Substitutions in an antibody Fv against a DUF2695 domain-containing protein

The target is a DUF2695 domain-containing protein from Bacteroidota, or possibly one domain of it. Its modelled site combines helices bearing acidic, amide and hydrophobic side chains with loops that display a tyrosine and an asparagine.

Target: MDKKEKERRKQIRNELRQKQQEEFEKSLPMERTSFKELFDCLDDQLRKMGCDNTNKLTTGFLEKNTIINVENVLSWLAENGGYCDCEILANVEQKFEK

Starting design: VH: EVQLVQSGAEVKKPGASVKVSCKASGYTFTRYAMHWVRQAPGQGLEWIGYILPKRGIATYRRKFQGRVTMTADTSTSTVYMELSSLRSEDTAVYYCARGPEGSVTSTFDYWGQGTLVTVSS VL: DVQVTQSPSSLSASVGDRVTITCRSSQSLLDSPLYKRVSWYLHKPGKAPQLLIYELSNRASGVPDRFSGSGSGTDFTLTISSLQPEDFATYYCQQSFAGISTFGQGTKVEIK

This is the structural model for those sequences.
Amino acid sequence: MDKKEKERRKQIRNELRQKQQEEFEKSLPMERTSFKELFDCLDDQLRKMGCDNTNKLTTGFLEKNTIINVENVLSWLAENGGYCDCEILANVEQKFEK
Amino acid sequence: EVQLVQSGAEVKKPGASVKVSCKASGYTFTRYAMHWVRQAPGQGLEWIGYILPKRGIATYRRKFQGRVTMTADTSTSTVYMELSSLRSEDTAVYYCARGPEGSVTSTFDYWGQGTLVTVSS
Amino acid sequence: DVQVTQSPSSLSASVGDRVTITCRSSQSLLDSPLYKRVSWYLHKPGKAPQLLIYELSNRASGVPDRFSGSGSGTDFTLTISSLQPEDFATYYCQQSFAGISTFGQGTKVEIK
Repeated sequence: MDKKEKERRKQIRNELRQKQQEEFEKSLPMERTSFKELFDCLDDQLRKMGCDNTNKLTTGFLEKNTIINVENVLSWLAENGGYCDCEILANVEQKFEK
Repeated sequence: EVQLVQSGAEVKKPGASVKVSCKASGYTFTRYAMHWVRQAPGQGLEWIGYILPKRGIATYRRKFQGRVTMTADTSTSTVYMELSSLRSEDTAVYYCARGPEGSVTSTFDYWGQGTLVTVSS
Repeated sequence: DVQVTQSPSSLSASVGDRVTITCRSSQSLLDSPLYKRVSWYLHKPGKAPQLLIYELSNRASGVPDRFSGSGSGTDFTLTISSLQPEDFATYYCQQSFAGISTFGQGTKVEIK
């Protein structure tokens, strides 16, 4: 495979990656700032209480902050690998990094 | 070029503690969880827990809660696992293993060479 | 915690045999994201474990196509379609759910 073909394949991969990022941004069920606050809250609370293998800390955060679409946010989190509070911090937060 | 290099073998007495290190190279350390798995003689693989290096927060299997502590030093790309109140049944080879990027799921693509910890009176 | 029961605990087979190893989880895989939570490993004495199959059915890089994974519900299988001498090893399934990861007990495959 020559140099021009390698560069063309690299560009195709970059375009696909960019499209996936755009789809991720459009899929967000609440503001990015609310997610940042959630992740910081989970960091603090998991250090104090540990994970009980449920999403109860996340649910509590969403309710306390009057997030309208709680069930939709929880479903979105599960689809992105966050079935419990520790998984939300471990699996979902990294999808938001720049 | 991904490498996980662990500290050397340890011999400990019951009641002591051991701290095993795992130095990572060849990838962005803070983007991957680091898991710890052990194998006692004649036994299968046993998952202990993981640490998220970016935040320094860990999750442990219930059996080890209260006895295990994992920490990460991002300046040296090194994770540590400390196991306290050692018993003879803690004799095992301890492995660090890298999780997939952005996930703590069951895909451990790179493993350290293993560290034998022997607990004997 | 999720329990994963692996069978058989050991087996002997000849080169060329088809080998099937089964794991059963206490946690249902009816939710489709849970299929991304199953992996299989090969482990030989004196070496670190090696990833064979990830996300239920995907072969890791460099793994021969004689290895395949499948499953549904609570049951998952690893199949070696034509056993080779280098396949003498202990095999482990693994599932993760709700922040916890669990290995099966292992299956030792011995070549006759």

Every structure and outcome here is computed, and none is measured. Antibody residues carry H: (heavy chain) or L: (light chain), target residues have no prefix, and each chain is numbered sequentially. Each candidate is compared with the parent, the best design so far.

1. Would L:A98S hurt binding, given that this CDR-L3 alanine rests against Asn53 and has a backbone hydrogen bond with Glu87? Yes, it is predicted to hurt badly. No reliable pose emerges, though the spot may be too tight for an added hydroxyl.

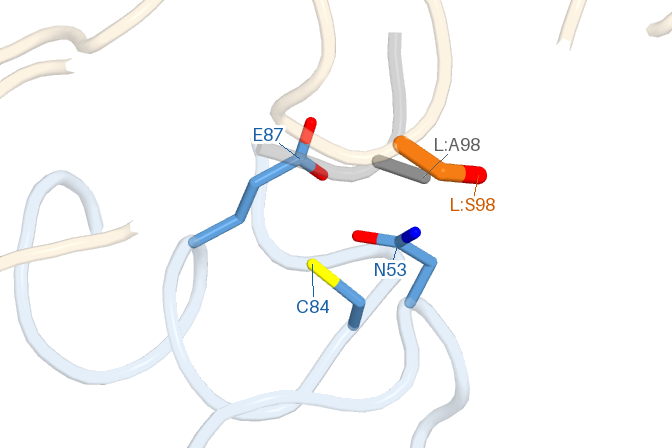
L:A98S near Asn53, Cys84 and Glu87, with the old side chain gray, the new one orange and target residues blue. These views use one predicted model apiece and draw its polar contacts as dashes; the text counts only contacts that most of the models share.

2. Does L:F97N, replacing a CDR-L3 ring that lies against Tyr83, tend to improve or spoil binding? It is expected to spoil it severely. The complex cannot be modelled with confidence; a small amide probably cannot replace the aromatic packing.

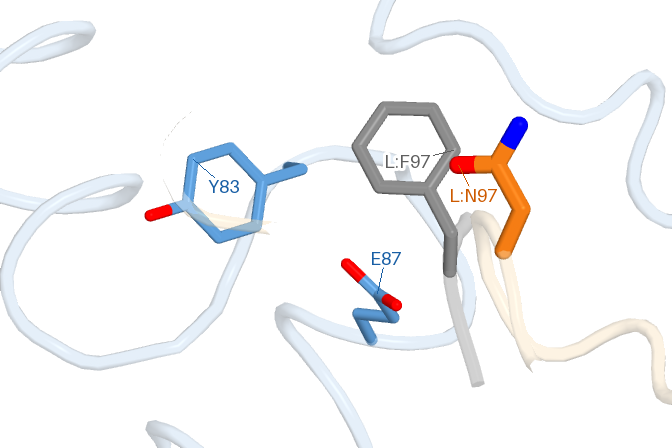
L:F97N beside target Tyr83 and Glu87.

3. In CDR-L1, L:Arg37 forms a salt bridge with Glu87, touches Tyr83 and hydrogen-bonds to the Gly81 backbone. Does L:R37V improve, impair or maintain binding? It greatly impairs predicted binding. The pose is uncertain, but valine presumably lacks the charge and reach these contacts need.

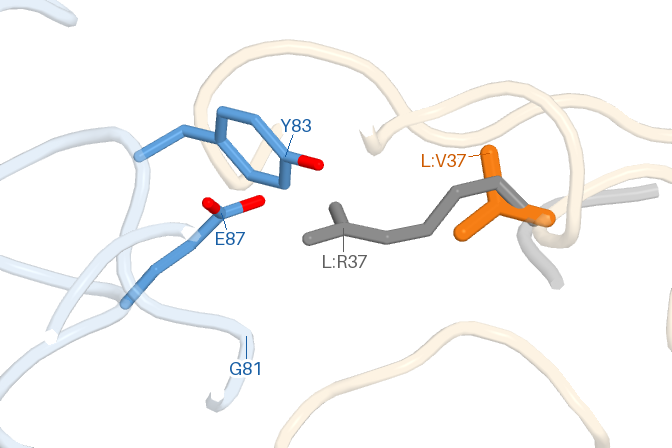
L:R37V laid onto the parent's pose, with target Gly81, Tyr83 and Glu87.

4. In CDR-H2, H:Arg55 forms salt bridges with Asp40, Asp43 and Glu93, packs against Asp43 and Leu89, and has a backbone hydrogen bond with Arg47. True or false: would H:R55Y boost affinity? False; predicted affinity stays about level, and the parent stands. Tyrosine keeps the packing and backbone bond and hydrogen-bonds to Glu93, which may offset the lost salt bridges.

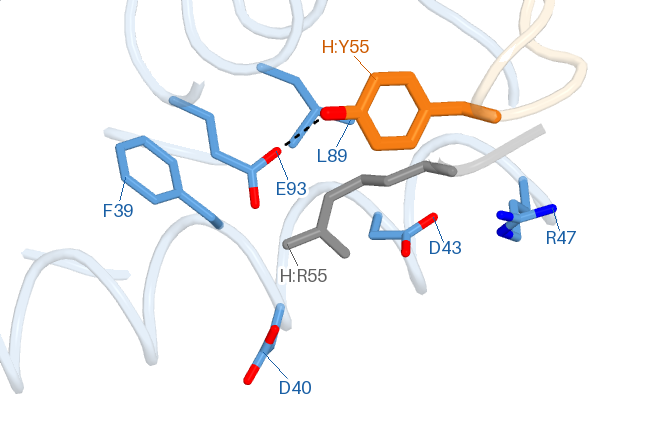
H:R55Y among target Asp40, Asp43, Arg47, Leu89 and Glu93.

5. Should H:R55G, at the same arginine facing the acidic residues and Leu89, go into affinity maturation? No; it sharply undermines modelled binding. No dependable pose results. Since tyrosine is tolerated, lost packing and hydrogen bonding, or a looser loop, are likelier causes than lost charge alone.

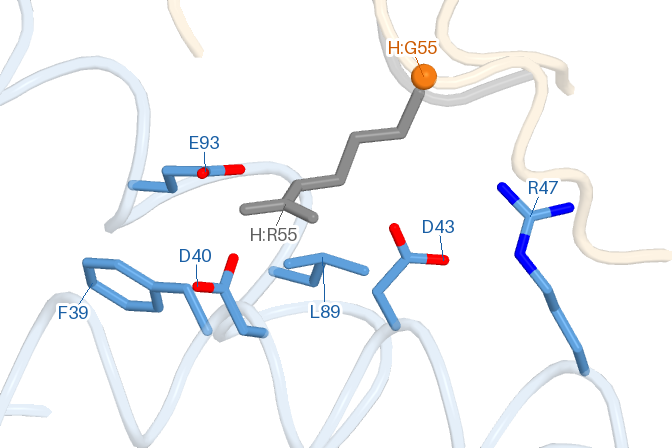
H:R55G laid onto the parent's pose, with target Asp40, Asp43, Leu89 and Glu93.

6. Would H:R31H hurt binding, where CDR-H1 only grazes Gln94, Glu97 and Lys98? No, it is predicted to help, and this candidate becomes the parent. Histidine stays just as peripheral, while H:Thr105 gains a hydrogen bond to Asn91 and L:Arg37 loses its Tyr83 packing. The local contacts do not explain the gain, though less positive charge near Lys98 may contribute.

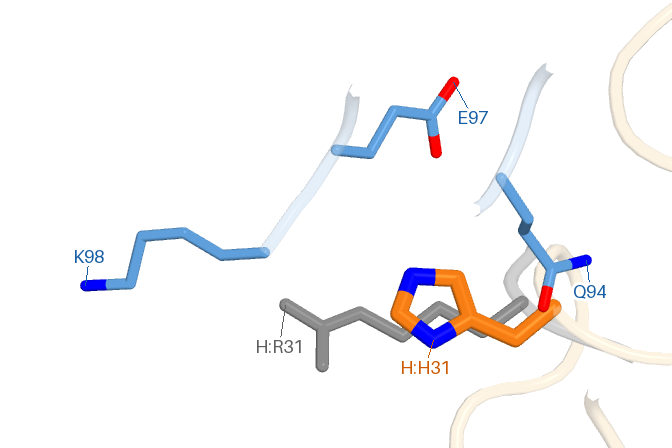
H:R31H near target Gln94, Glu97 and Lys98.

7. Does L:R37N tend to improve or spoil binding, with the arginine still bonded to Gly81 and Glu87? It is computed to spoil it badly, leaving no trustworthy pose. Asparagine is polar but, like valine, short and neutral, suggesting that Glu87 calls for a long, positive partner.

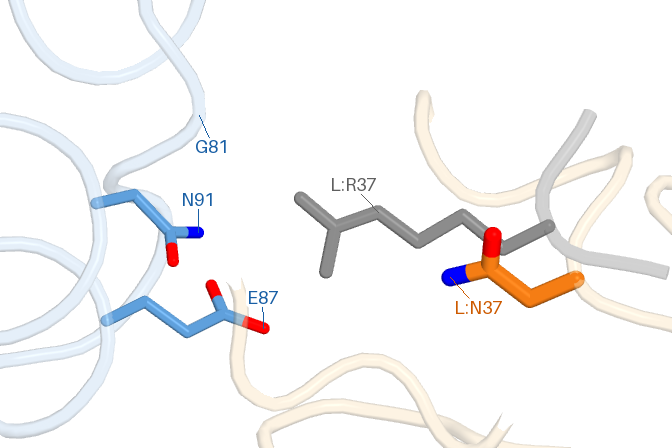
L:R37N with target Gly81, Glu87 and Asn91.

8. In CDR-H3, H:Val104 sits against Ala90 and has a backbone hydrogen bond with Asn91. Does H:V104P improve, impair or maintain binding? It improves predicted binding and is carried forward. Proline trades those contacts for packing against Gln94, and H:Thr105 settles against Asn91. The ring may hold the loop in a shape that suits this helix.

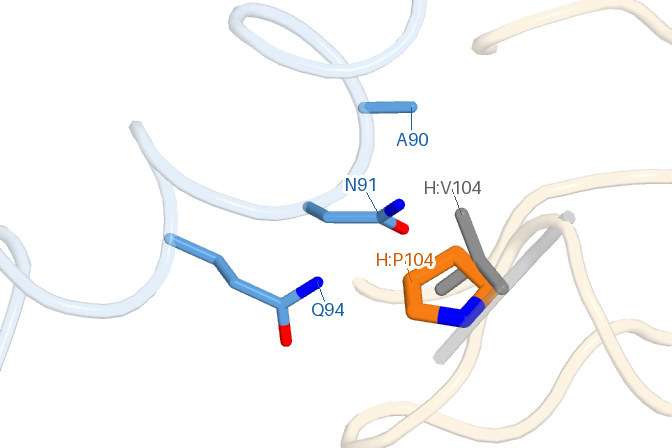
H:V104P beside target Ala90, Asn91 and Gln94.

9. True or false: would H:L52I, where CDR-H2 covers Leu89 and Ala90, boost affinity? False; computed affinity hardly moves, so leucine stays. Isoleucine covers the same pair, probably because it is similarly sized and hydrophobic. Changes elsewhere seem to balance, including a new H:Lys54 salt bridge with Glu93 and a lost L:Ala98 bond to Glu87.

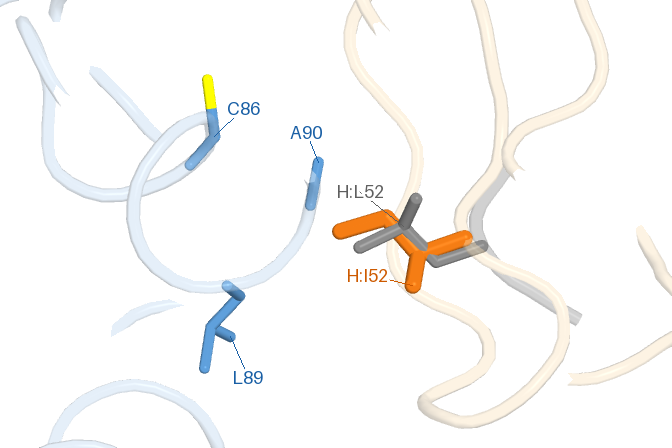
H:L52I with target Cys86, Leu89 and Ala90.

10. Should H:S106D, at a CDR-H3 serine with no lasting target contact, go into affinity maturation? Yes; it boosts predicted binding and joins the parent. Aspartate only brushes Asn91, H:Ile57 shifts from Asp43 to Leu89, and L:Arg37 loses its Gly81 bond. These contacts offer no clear explanation, so the effect may be indirect.

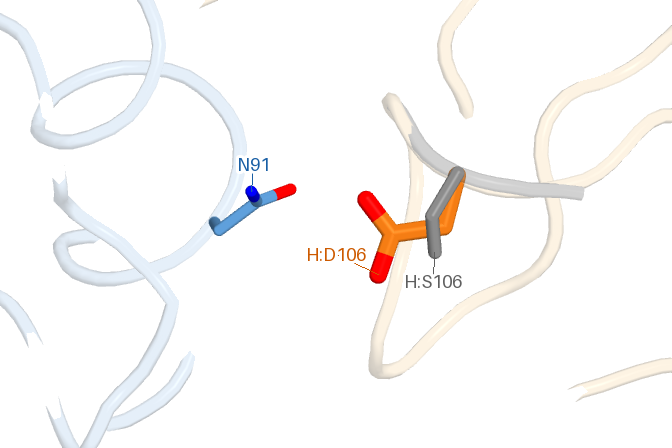
H:S106D near target Asn91.

11. Would H:P104M hurt binding, now that the proline nestles against Asn91 and Gln94? Yes, a large loss is predicted. Methionine merely skims Asn80, Gly81 and Asn91. A long, flexible side chain probably sacrifices both the compact fit and the restraint on the loop.

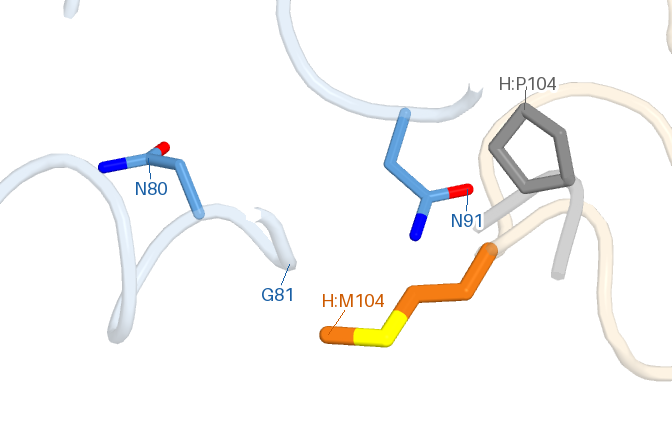
H:P104M near target Asn80, Gly81 and Asn91, with the parent laid onto the new pose.

12. Does H:P104L, at that same contact with Asn91 and Gln94, tend to improve or spoil binding? It is expected to spoil it, though less than methionine. Leucine keeps the Gln94 packing and has a backbone hydrogen bond with Asn91, but H:Asp106 comes close to the like-charged Glu87 and L:Phe97 leaves Tyr83. Proline's hold on the loop again seems to matter.

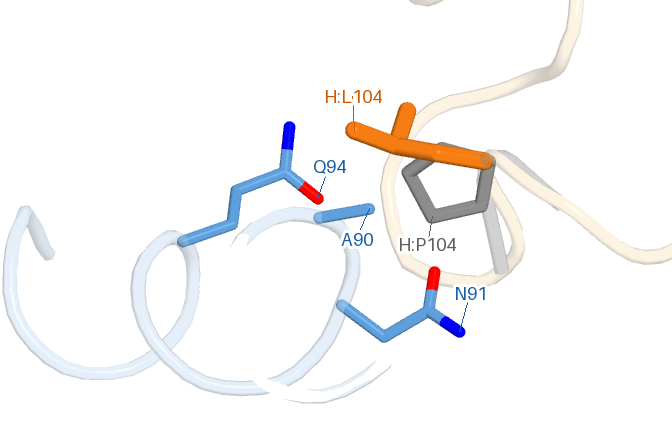
H:P104L beside target Ala90, Asn91 and Gln94.

13. In CDR-H3, H:Thr105 engages Asn91 through packing and through backbone and side-chain hydrogen bonds. Does H:T105F improve, impair or maintain binding? It strongly impairs modelled binding. Phenylalanine finds no stable contact, and H:Gly102 loses its bond to Gln94. A bulky ring without a hydroxyl probably cannot fit this polar network.

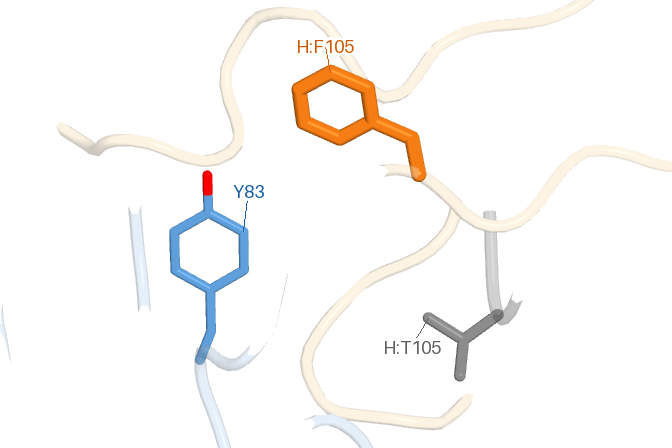
H:T105F with target Tyr83, the parent laid onto the new pose.

14. True or false: would H:T59Y, at a CDR-H2 threonine that just reaches Cys86, boost affinity? False; predicted affinity falls steeply. Tyrosine presses against Cys51 and Cys86, and L:Arg37 regains its Gly81 bond. The added contacts do not explain the loss, though crowding is possible.

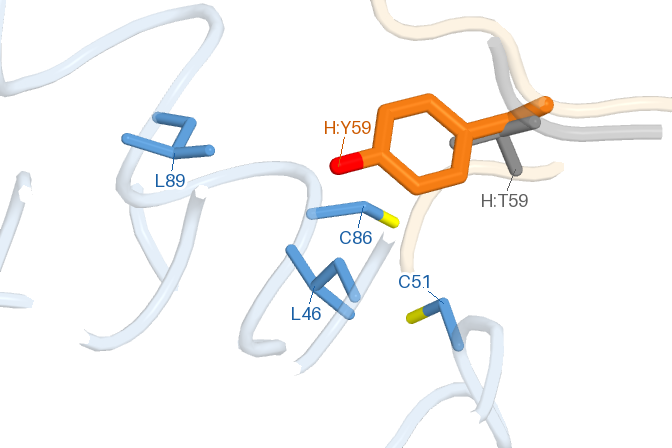
H:T59Y among target Leu46, Cys51, Cys86 and Leu89.

15. Should H:E101Y, at a CDR-H3 glutamate in faint contact with Gln94, go into affinity maturation? No; it is predicted to undermine binding severely. Tyrosine lies against Ala90 and Gln94, but H:Tyr50 loses its packing with Ala90, H:Ile57 with Leu89, and H:Pro104 with Asn91. The ring seems to make room at their expense.

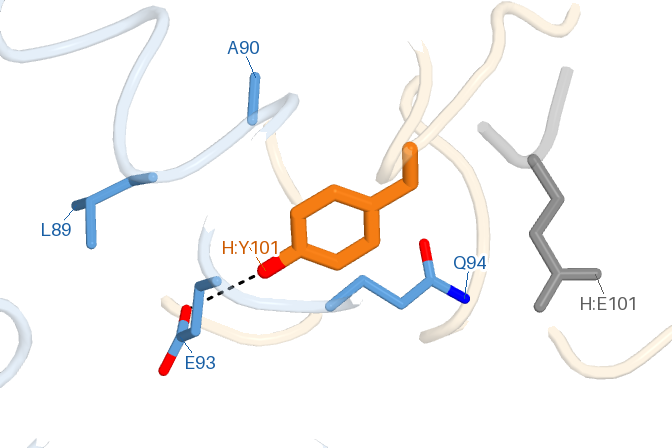
H:E101Y near target Ala90 and Gln94, with the parent laid onto the new pose.

16. Would H:S103D hurt binding, where CDR-H3 lightly touches Asn91? Yes, it is predicted to hurt greatly. Aspartate forms a salt bridge with Lys95, but H:Pro104 loses its packing with Asn91, and H:Ile57 with Leu46 and Leu89. The new pairing may pull the antibody out of position.

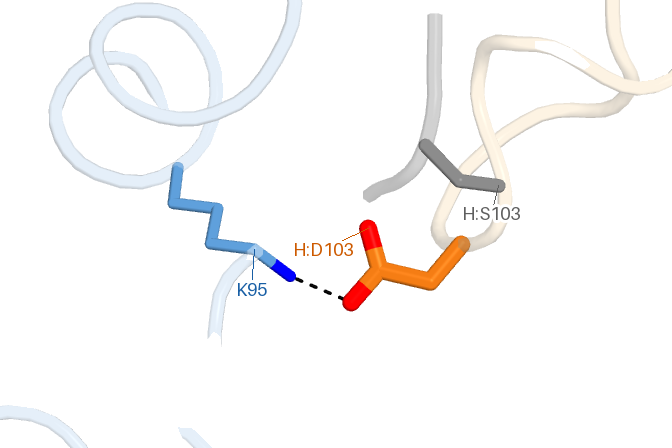
H:S103D beside target Lys95, with the parent laid onto the new pose.

17. Does H:S103T, at the same serine on the edge of Asn91, tend to improve or spoil binding? It is predicted to do neither, so serine stays. Threonine only grazes Asn91 and Gln94, and another small, neutral side chain probably leaves the loop undisturbed.

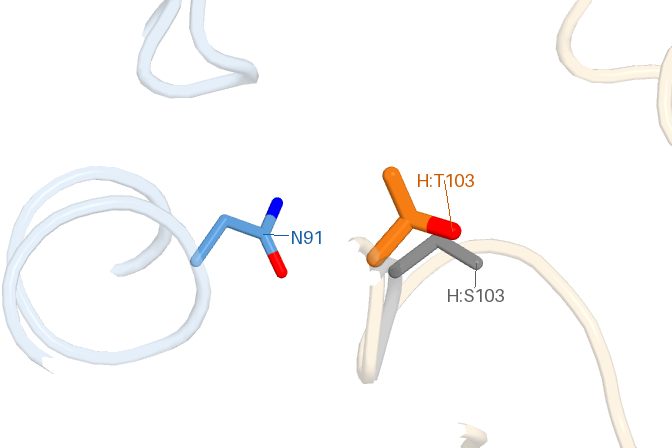
H:S103T near target Asn91.

The best design overall carries H:R31H/H:V104P/H:S106D. It is predicted to bind far better than the start, with moderate confidence in its modelled interface.

Final design: VH: EVQLVQSGAEVKKPGASVKVSCKASGYTFTHYAMHWVRQAPGQGLEWIGYILPKRGIATYRRKFQGRVTMTADTSTSTVYMELSSLRSEDTAVYYCARGPEGSPTDTFDYWGQGTLVTVSS VL: DVQVTQSPSSLSASVGDRVTITCRSSQSLLDSPLYKRVSWYLHKPGKAPQLLIYELSNRASGVPDRFSGSGSGTDFTLTISSLQPEDFATYYCQQSFAGISTFGQGTKVEIK

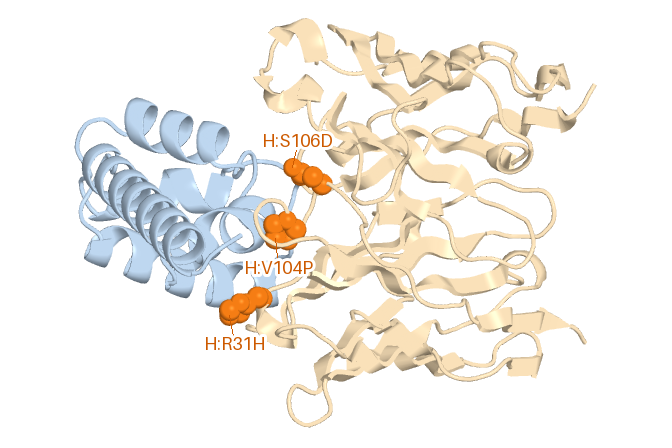
The final complex, with the target pale blue, the antibody pale orange and side chains that differ from the start as orange spheres.

Along the target's helices, the predictions favor hydrophobic cover for Leu46, Leu89 and Ala90 from H:Tyr50, H:Ile57 and leucine or isoleucine at H:52. They also favor a large, hydrogen-bonding side chain, arginine or tyrosine, at H:55 by the acidic patch. Asn91 and Gln94 are best met by rigid H:Pro104 and small, polar H:Thr105. In the light chain, the preferences are positive L:Arg37 for Glu87, aromatic L:Phe97 for Tyr83 and small L:Ala98 by Asn53. At the rim, H:His31 and H:Asp106 are favored despite little direct contact.

The predictions disfavor glycine at H:55, short neutral residues at L:37 and L:97, serine at L:98, aspartate at H:103, longer side chains at H:104, and the aromatic rings tried at H:59, H:101 and H:105. On this target, an added contact does not by itself mean better predicted binding.